The target is a DUF4333 domain-containing protein from Actinomycetota, and the sequence used here may be just one domain of it. The site takes in the end of a helix, the loop that follows, parts of neighboring strands and a loop near the C-terminus. The binder is a nanobody of 125 residues. All structures and outcomes here are computed rather than measured, so experiments could tell a different story.

Target sequence: MRRIAAATMLAVMPLFTLTGCTGSVPKNEVETQIADQLEAQVGQRPDSIECPGDLEAKEGATMRCTLSAGDTKYGVDVQVTKAEGGKAEFDIQVDDAPMN

Starting nanobody: QVQLVETGGGLVQTGGSLRLSCKASGRGFSGFAMGWFRQAPGKERDFVAKIIIIFDTTTYADSVKGRFTISRDNASNMVYLLMNNLKPEDTAVYYCAAARFGPGPGERESDYDYWGQGTQVTVSS

Modelled complex:
């Protein structure tokens, strides 16, 4: 007699939890990585990066953050290009014109 | 598609001044860096100046340092090259360029992704 995999459907999440995958990158880590990428690009660090929350560790996930440099603010679009084991690689794009 | 258009070239006497303008248009222009290159007759395209847009950080070729000033208008998609104390050796086609990616846009032509059509600057003796 073959059982329906109802218990195994509920156990699908244990497979992910057993690997330790959280599915997101903490807000402060995203903010730090954006600042690090800008510093590497131009040799200078922004005054701050503010993101609205954690970044989903899923390919194609997006988020919009704010960059501050002096009195000027720029929007920053973030897109996840590769996600694995609760870690994410992402591209950033700074707006062409300031927000203010 | 990003487009760059240079204006402001012309004929000027030695010791004179010109201001070149570069208008960026099109979707997806991030403008981490913009720069000016020039190509004299029979020469390769040489670096002149660059600006890191969000920080207003400027870099100049040694041959133009102290004479040329790159700048931008914070409220526009415009970058300028103010050229003072012009010399006959500054005669060239001047190109606006923009870069979006990679470790710090350098001083090489290959570091820039987008290019304008060029504007002629001629400095007479």
């Amino acid at each position: 007699m073959r059982r329906i995999a109802a218990a195994t459907m509920l156990a699908v999440m244990p497979l992910f939890t057993l690997t330790g995958c959280t599915g997101s990158v903490p807000k402060n880590e995203v903010e730090t990585q954006i600042a690090d990428q800008l510093e590497a690009q131009v040799g200078q660090r922004p005054d701050s990066i503010e993101c609205p929350g954690d970044l989903e560790a899923k390919e194609g996930a997006t988020m919009r953050c704010t960059l501050s440099a002096g009195d000027t603010k720029y929007g920053v679009d973030v897109q996840v290009t590769k996600a694995e084991g609760g870690k994410a690689e992402f591209d950033i794009q700074v707006d062409d014109a300031p927000m203010n | 598609q990003v487009q760059l258009v240079e204006t402001g070239g012309g004929l000027v006497q030695t010791g004179g001044s010109l201001r070149l303008s570069c208008k960026a248009s099109g979707r997806g222009f991030s403008g981490f860096a913009m720069g000016w290159f020039r190509q004299a007759p029979g020469k390769e395209r040489d670096f002149v100046a660059k600006i890191i847009i969000i920080f207003d950080t400027t870099t100049y070729a040694d041959s133009v340092k102290g004479r040329f000033t790159i700048s931008r208008d914070n409220a526009s998609n415009m970058v300028y090259l103010l050229m003072n104390n012009l010399k006959p050796e500054d005669t060239a086609v001047y190109y606006c360029a923009a870069a979006r990616f990679g470790p710090g846009p350098g001083e090489r032509e290959s570091d820039y992704d987008y290019w304008g059509q060029g504007t002629q600057v001629t400095v007479s003796s």

Numbering runs sequentially along each chain, with no antibody scheme. At the start, the nanobody's CDR1 lies along the target's Q93 and D96, CDR2 faces the stretch from V42 to P46 along with A69 and Y74, and CDR3 meets Q41. Every mutation is in the nanobody, and each mutant is built on and compared with the incumbent, the best design so far.

What change in predicted affinity results from F55R? It falls. In CDR2, F55 rests against the target's V42, Q44, R45, P46 and A69. With arginine there, the model finds no reliable way to dock the nanobody. A charged, flexible side chain is probably a poor substitute for a flat ring on this largely nonpolar surface.

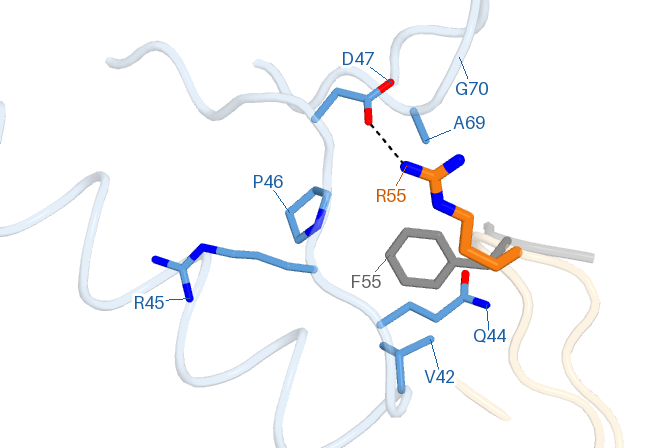
F55R near the target's V42, Q44, R45, P46 and A69, with the old side chain in gray, the new one in orange and target residues in blue. These views use one predicted model apiece and draw its polar contacts as dashes; a bond that most other predictions lack is treated as absent in the text.

Would F101S help or hurt the interaction? Neither, really, the model says. F101 in CDR3 only grazes the target's Q41, and serine makes no lasting contact, while the nanobody's F32 picks up packing against Q41. This ring seems dispensable, but the incumbent stays.

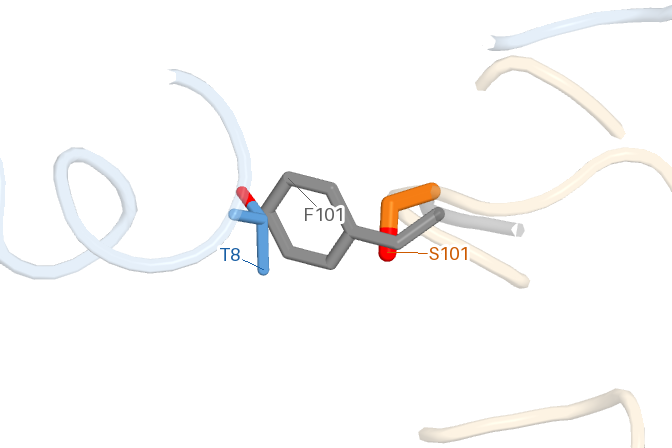
F101S with the target's T8, the old binder overlaid on the new pose.

How does I52S change affinity? It is predicted to lower it. I52 in CDR2 packs against the target's V42, and the serine mutant has no dependable pose. A small polar group likely cannot cover the valine as isoleucine does.

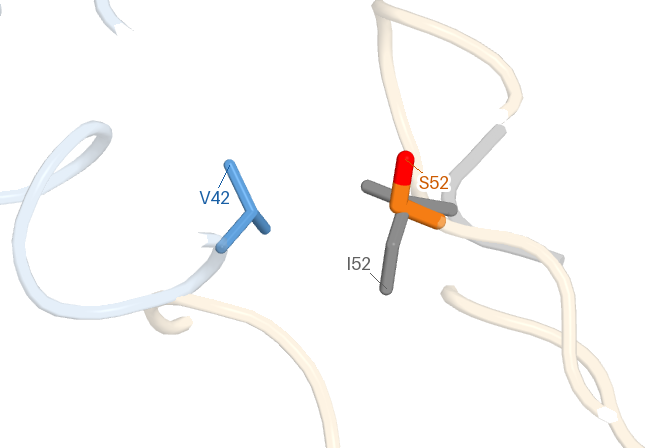
I52S beside the target's V42, overlaid on the earlier pose.

What happens to binding with I52M, G102L and P105N? Predicted binding decreases, and the pose becomes uncertain. The mutations alter the side chain on the target's V42, add bulk to a CDR3 glycine whose backbone hydrogen-bonds to Q41, and replace a proline that brushes Q41. Any of them could be responsible.

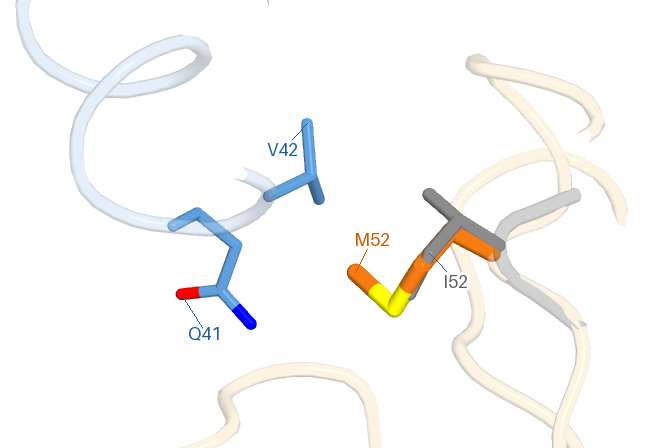
I52M near the target's Q41 and V42, overlaid on the earlier pose.

Do I52G, F55R and T57I improve the fit? No, modelled binding worsens, with no trustworthy pose. CDR2 gives up the isoleucine on the target's V42, the ring beside P46 and the threonine hydroxyl that can bond to Q44. F55R is already unfavorable alone, so we learn little about the other two.

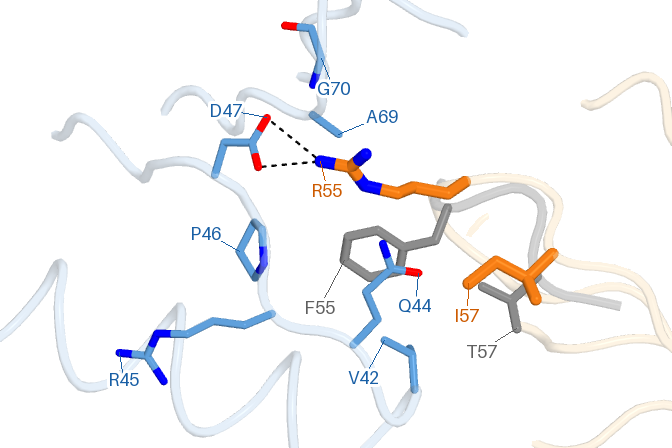
F55R and T57I near the target's V42, Q44, R45, P46 and A69.

How is binding affected by F32L, F101K and P103V? Positively, in the prediction. In CDR1, F32 packs against the target's L38, whereas leucine settles on Q41 and V42. K101 only skims Q41, much like the phenylalanine. V103 turns proline's faint touch into a hydrogen bond between its backbone and that of Q41, plausibly because valine has the backbone NH that proline lacks. The nanobody's S30 also gains a bond to the backbone of the target's V94. The credit can't be divided, and all three mutations go into the new incumbent.

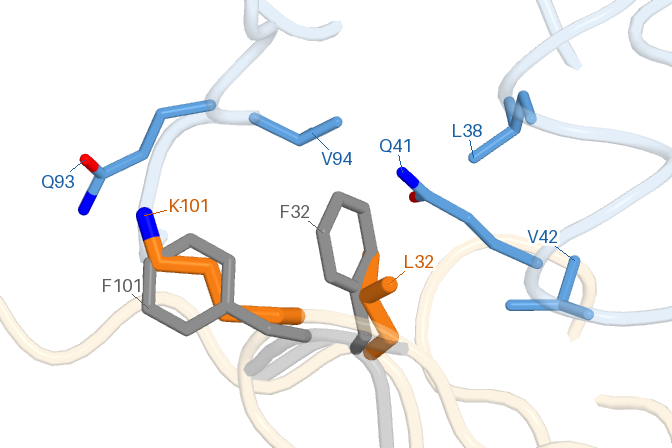
F101K and F32L with the target's L38, Q41, V42, Q93 and V94.

What does S30G do to predicted affinity? It holds steady. S30 in CDR1 packs against the target's Q93 and hydrogen-bonds to the V94 backbone, while glycine uses its own backbone to bond to D96. One polar contact appears to stand in for another, and the incumbent is kept.

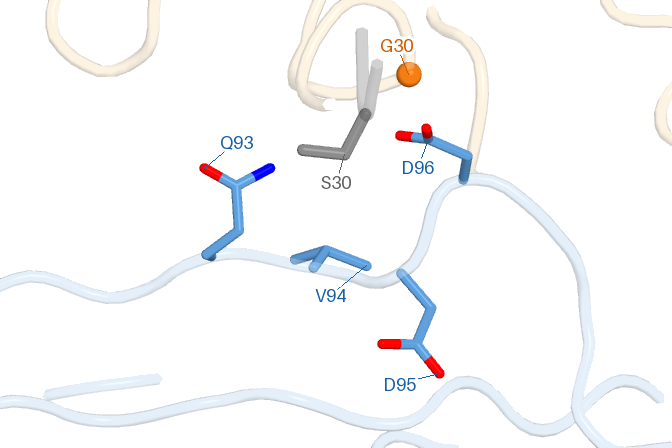
S30G beside the target's Q93, V94, D95 and D96.

Would L32R, I53W and V103I help or hurt? Neither, by the model's estimate. R32 trades leucine's packing for a light touch on the target's V42, W53 in CDR2 only brushes Y74 and D96, and I103 loses the backbone bond to Q41. Elsewhere, the nanobody's G28 and R72 lose bonds to Q93 and D96, while its S30 gains bonds to D95 and D96 and its G104 gains one to A40. The gains and losses may simply cancel, and none of these mutations is kept.

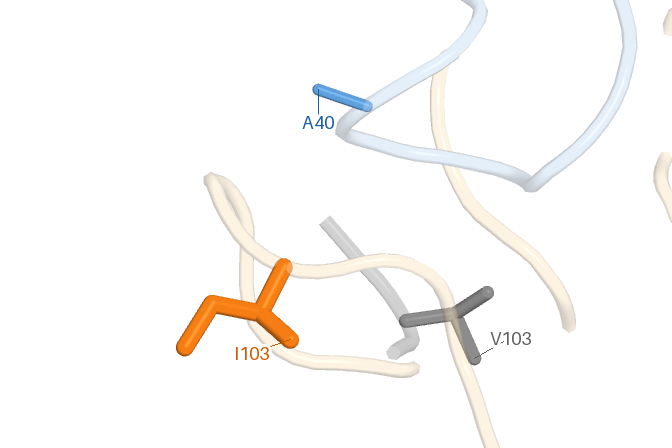
V103I near the target's A40, the old binder overlaid on the new pose.

How does F55M change affinity? It is predicted to lower it sharply, leaving no convincing pose. Methionine is hydrophobic, so greasiness alone seems insufficient on the target's V42, P46 and A69. Taken with the arginine result, this suggests that the patch needs the breadth and rigidity of the ring.

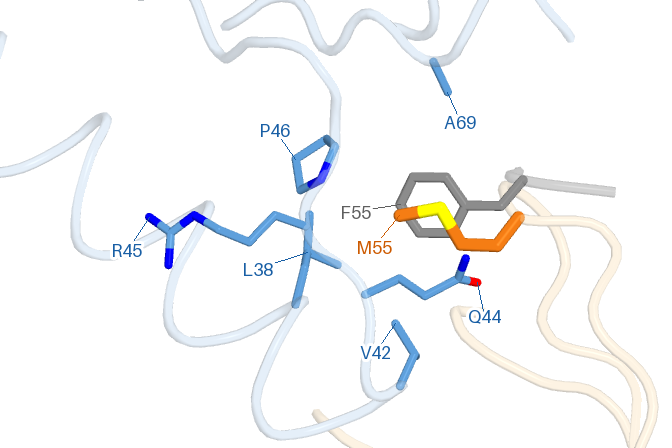
F55M with the target's L38, V42, Q44, R45, P46 and A69.

What happens to binding if D113G is introduced? Predicted binding increases. Neither residue at this CDR3 position makes a steady contact with the target, so the effect looks indirect. The backbones of the nanobody's R100 and G102 gain hydrogen bonds to the target's Q41, while G28 loses its bond to Q93. Glycine may let the loop settle more comfortably against the helix. This mutant becomes the incumbent.

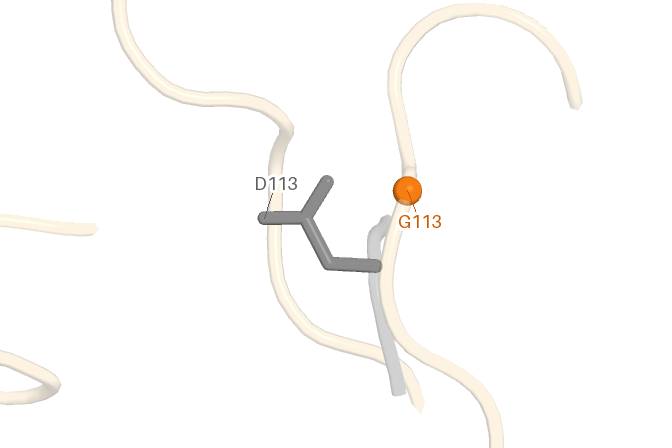
D113G, with no target residue close enough to be drawn.

Do G26N, I54L, F55D and T57D improve complementarity? No, computed binding is far worse, and the model cannot place the nanobody with confidence. Before the change, G26 grazes the target's D96, I54 packs against Y74, and T57 bonds to Q44. Putting a carboxylate where F55 covers nonpolar surface is a likely culprit, given the other results at 55, though the remaining mutations may contribute.

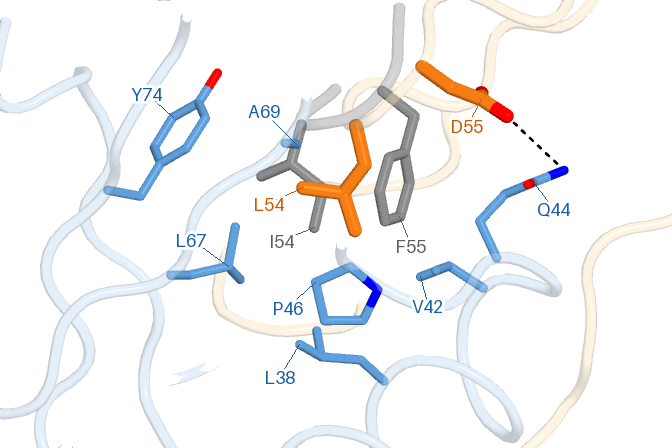
F55D and I54L near the target's L38, V42, Q44, P46, L67, A69 and Y74.

How is binding affected by L32R, K101G, G104Y and R108S? Very negatively, says the model, which offers no credible pose. L32 packs against the target's Q41, K101 and G104 touch the site only lightly, and R108 has no steady contact. L32R appeared earlier in a mutant that held its ground, so it is hard to blame alone. Tyrosine at 104 might crowd the target's A40 and Q41, but that is untested by itself.

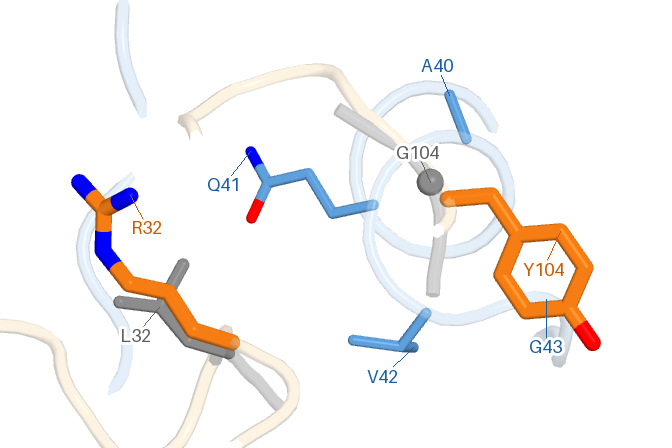
G104Y and L32R near the target's A40, Q41, V42 and G43.

What change in predicted affinity comes from G28K, S30R, L32W and K101H? It falls steeply, and no clear pose survives. In the incumbent, G28 bonds to the target's D96, S30 bonds to the D95 backbone, L32 rests on Q41 and K101 is barely engaged. Positive charges might seem a good match for the aspartates, but three larger side chains in CDR1 may leave the loop no room to lie close.

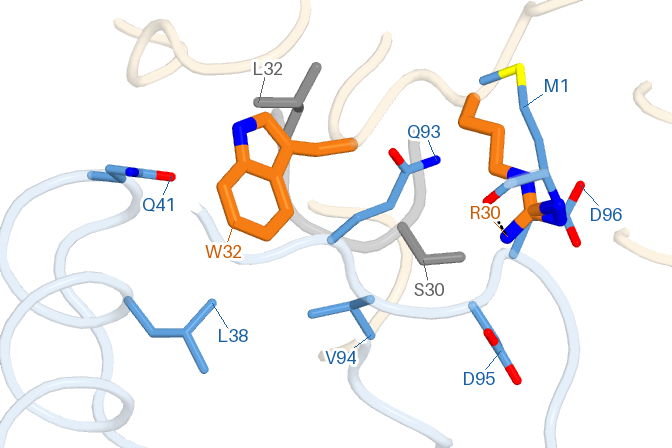
L32W and S30R with the target's L38, Q41 and Q93 through D96.

Would G28S, A99E and R100G help or hurt? Hurt, according to the prediction. S28 and G100 merely brush the target's D96 and Q41, where their predecessors made backbone hydrogen bonds, and E99 in CDR3 adds only a faint touch on V42. The nanobody's R72 and G102 also lose their bonds to D96 and Q41. Weaker anchoring at both spots probably explains the decline.

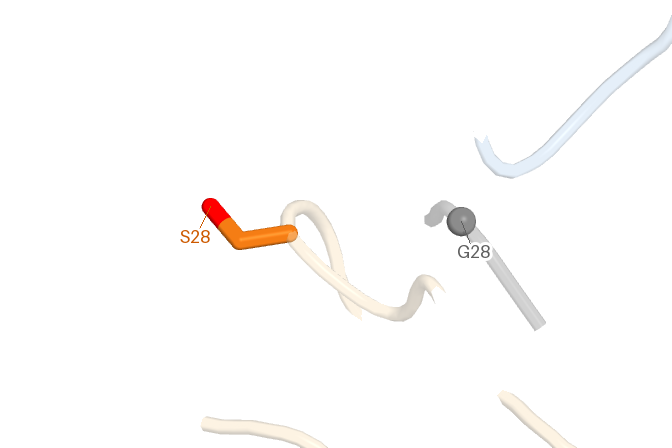
G28S, the old binder overlaid on the new pose, with no target residue close enough to be drawn.

How do S30G, I53W, D56G and E107L change affinity? They are predicted to raise it. G30 swaps serine's bond to the target's D95 for a backbone bond to D96. Where I53 only grazes Y74, W53 hydrogen-bonds to the D96 backbone, presumably through its indole NH. Positions 56 and 107 lose negative charges but make no steady contact before or after. The nanobody's F29 and I54 gain packing on the target's D96 and L38, and its framework N74 bonds to the target's Y74, although R72 lets go of D96. S30G alone and I53W in other company brought no gain earlier, so the credit stays with the set, which forms the new incumbent.

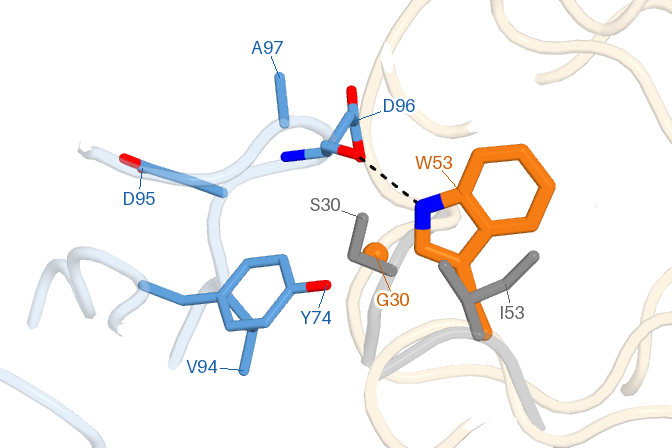
S30G and I53W beside the target's Y74 and V94 through A97.

What happens to binding with I54N? Predicted binding decreases dramatically, and the pose is no longer reliable. I54 in CDR2 nestles among the target's L38, L67 and Y74. Asparagine is similar in size but polar, and its amide would likely find few partners in that hydrophobic cluster.

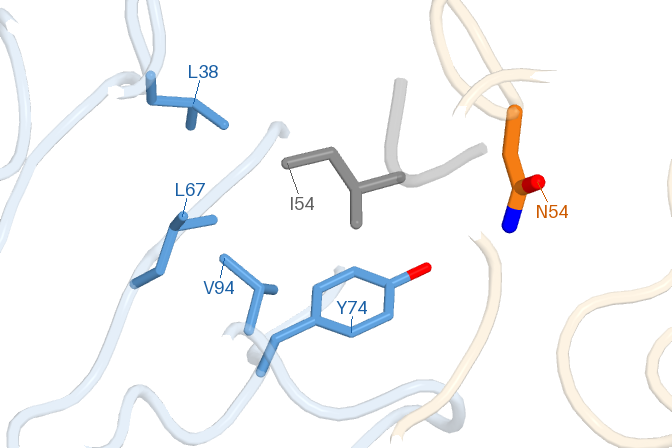
I54N with the target's L38, L67, Y74 and V94, overlaid on the earlier pose.

The best design overall therefore carries S30G, F32L, I53W, D56G, F101K, P103V, E107L and D113G. It is predicted to bind far better than the starting nanobody, with moderate confidence in the modelled interface.

Final nanobody: QVQLVETGGGLVQTGGSLRLSCKASGRGFGGLAMGWFRQAPGKERDFVAKIIWIFGTTTYADSVKGRFTISRDNASNMVYLLMNNLKPEDTAVYYCAAARKGVGPGLRESDYGYWGQGTQVTVSS

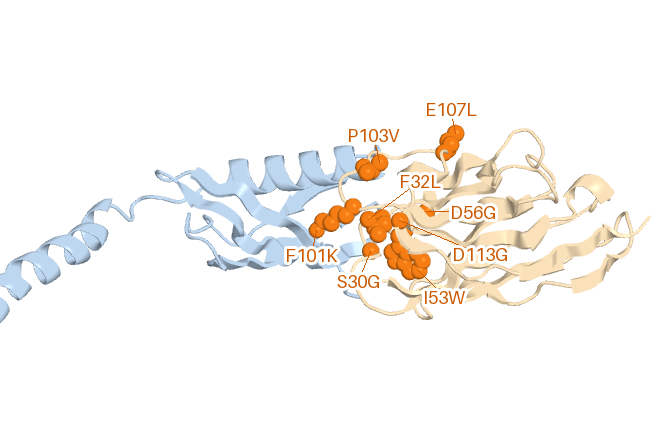
The whole final complex, with the target in pale blue, the nanobody in pale orange and side chains that differ from the start as orange spheres.

The predictions favor a binder with a hydrophobic core in CDR2: isoleucine at 52 on the target's V42, isoleucine at 54 against L38, L67 and Y74, and phenylalanine at 55 across V42, P46 and A69. These positions have the firmest evidence, since single mutations at each lower predicted binding. Beside them, T57 offers a hydrogen bond to the target's Q44.

Around that core, the favored design relies heavily on backbone hydrogen bonds. The nanobody's G28, F29 and G30 hold the target's D96, with W53 reaching its backbone. R100, G102 and V103 hold the target's Q41, with L32 packed alongside, and glycine at 113 seems to help from a distance. The models argue against polar or charged residues in the CDR2 core, against replacing the ring at 55 even with methionine and, more tentatively, against adding bulk where CDR1 and CDR3 lie close to the target.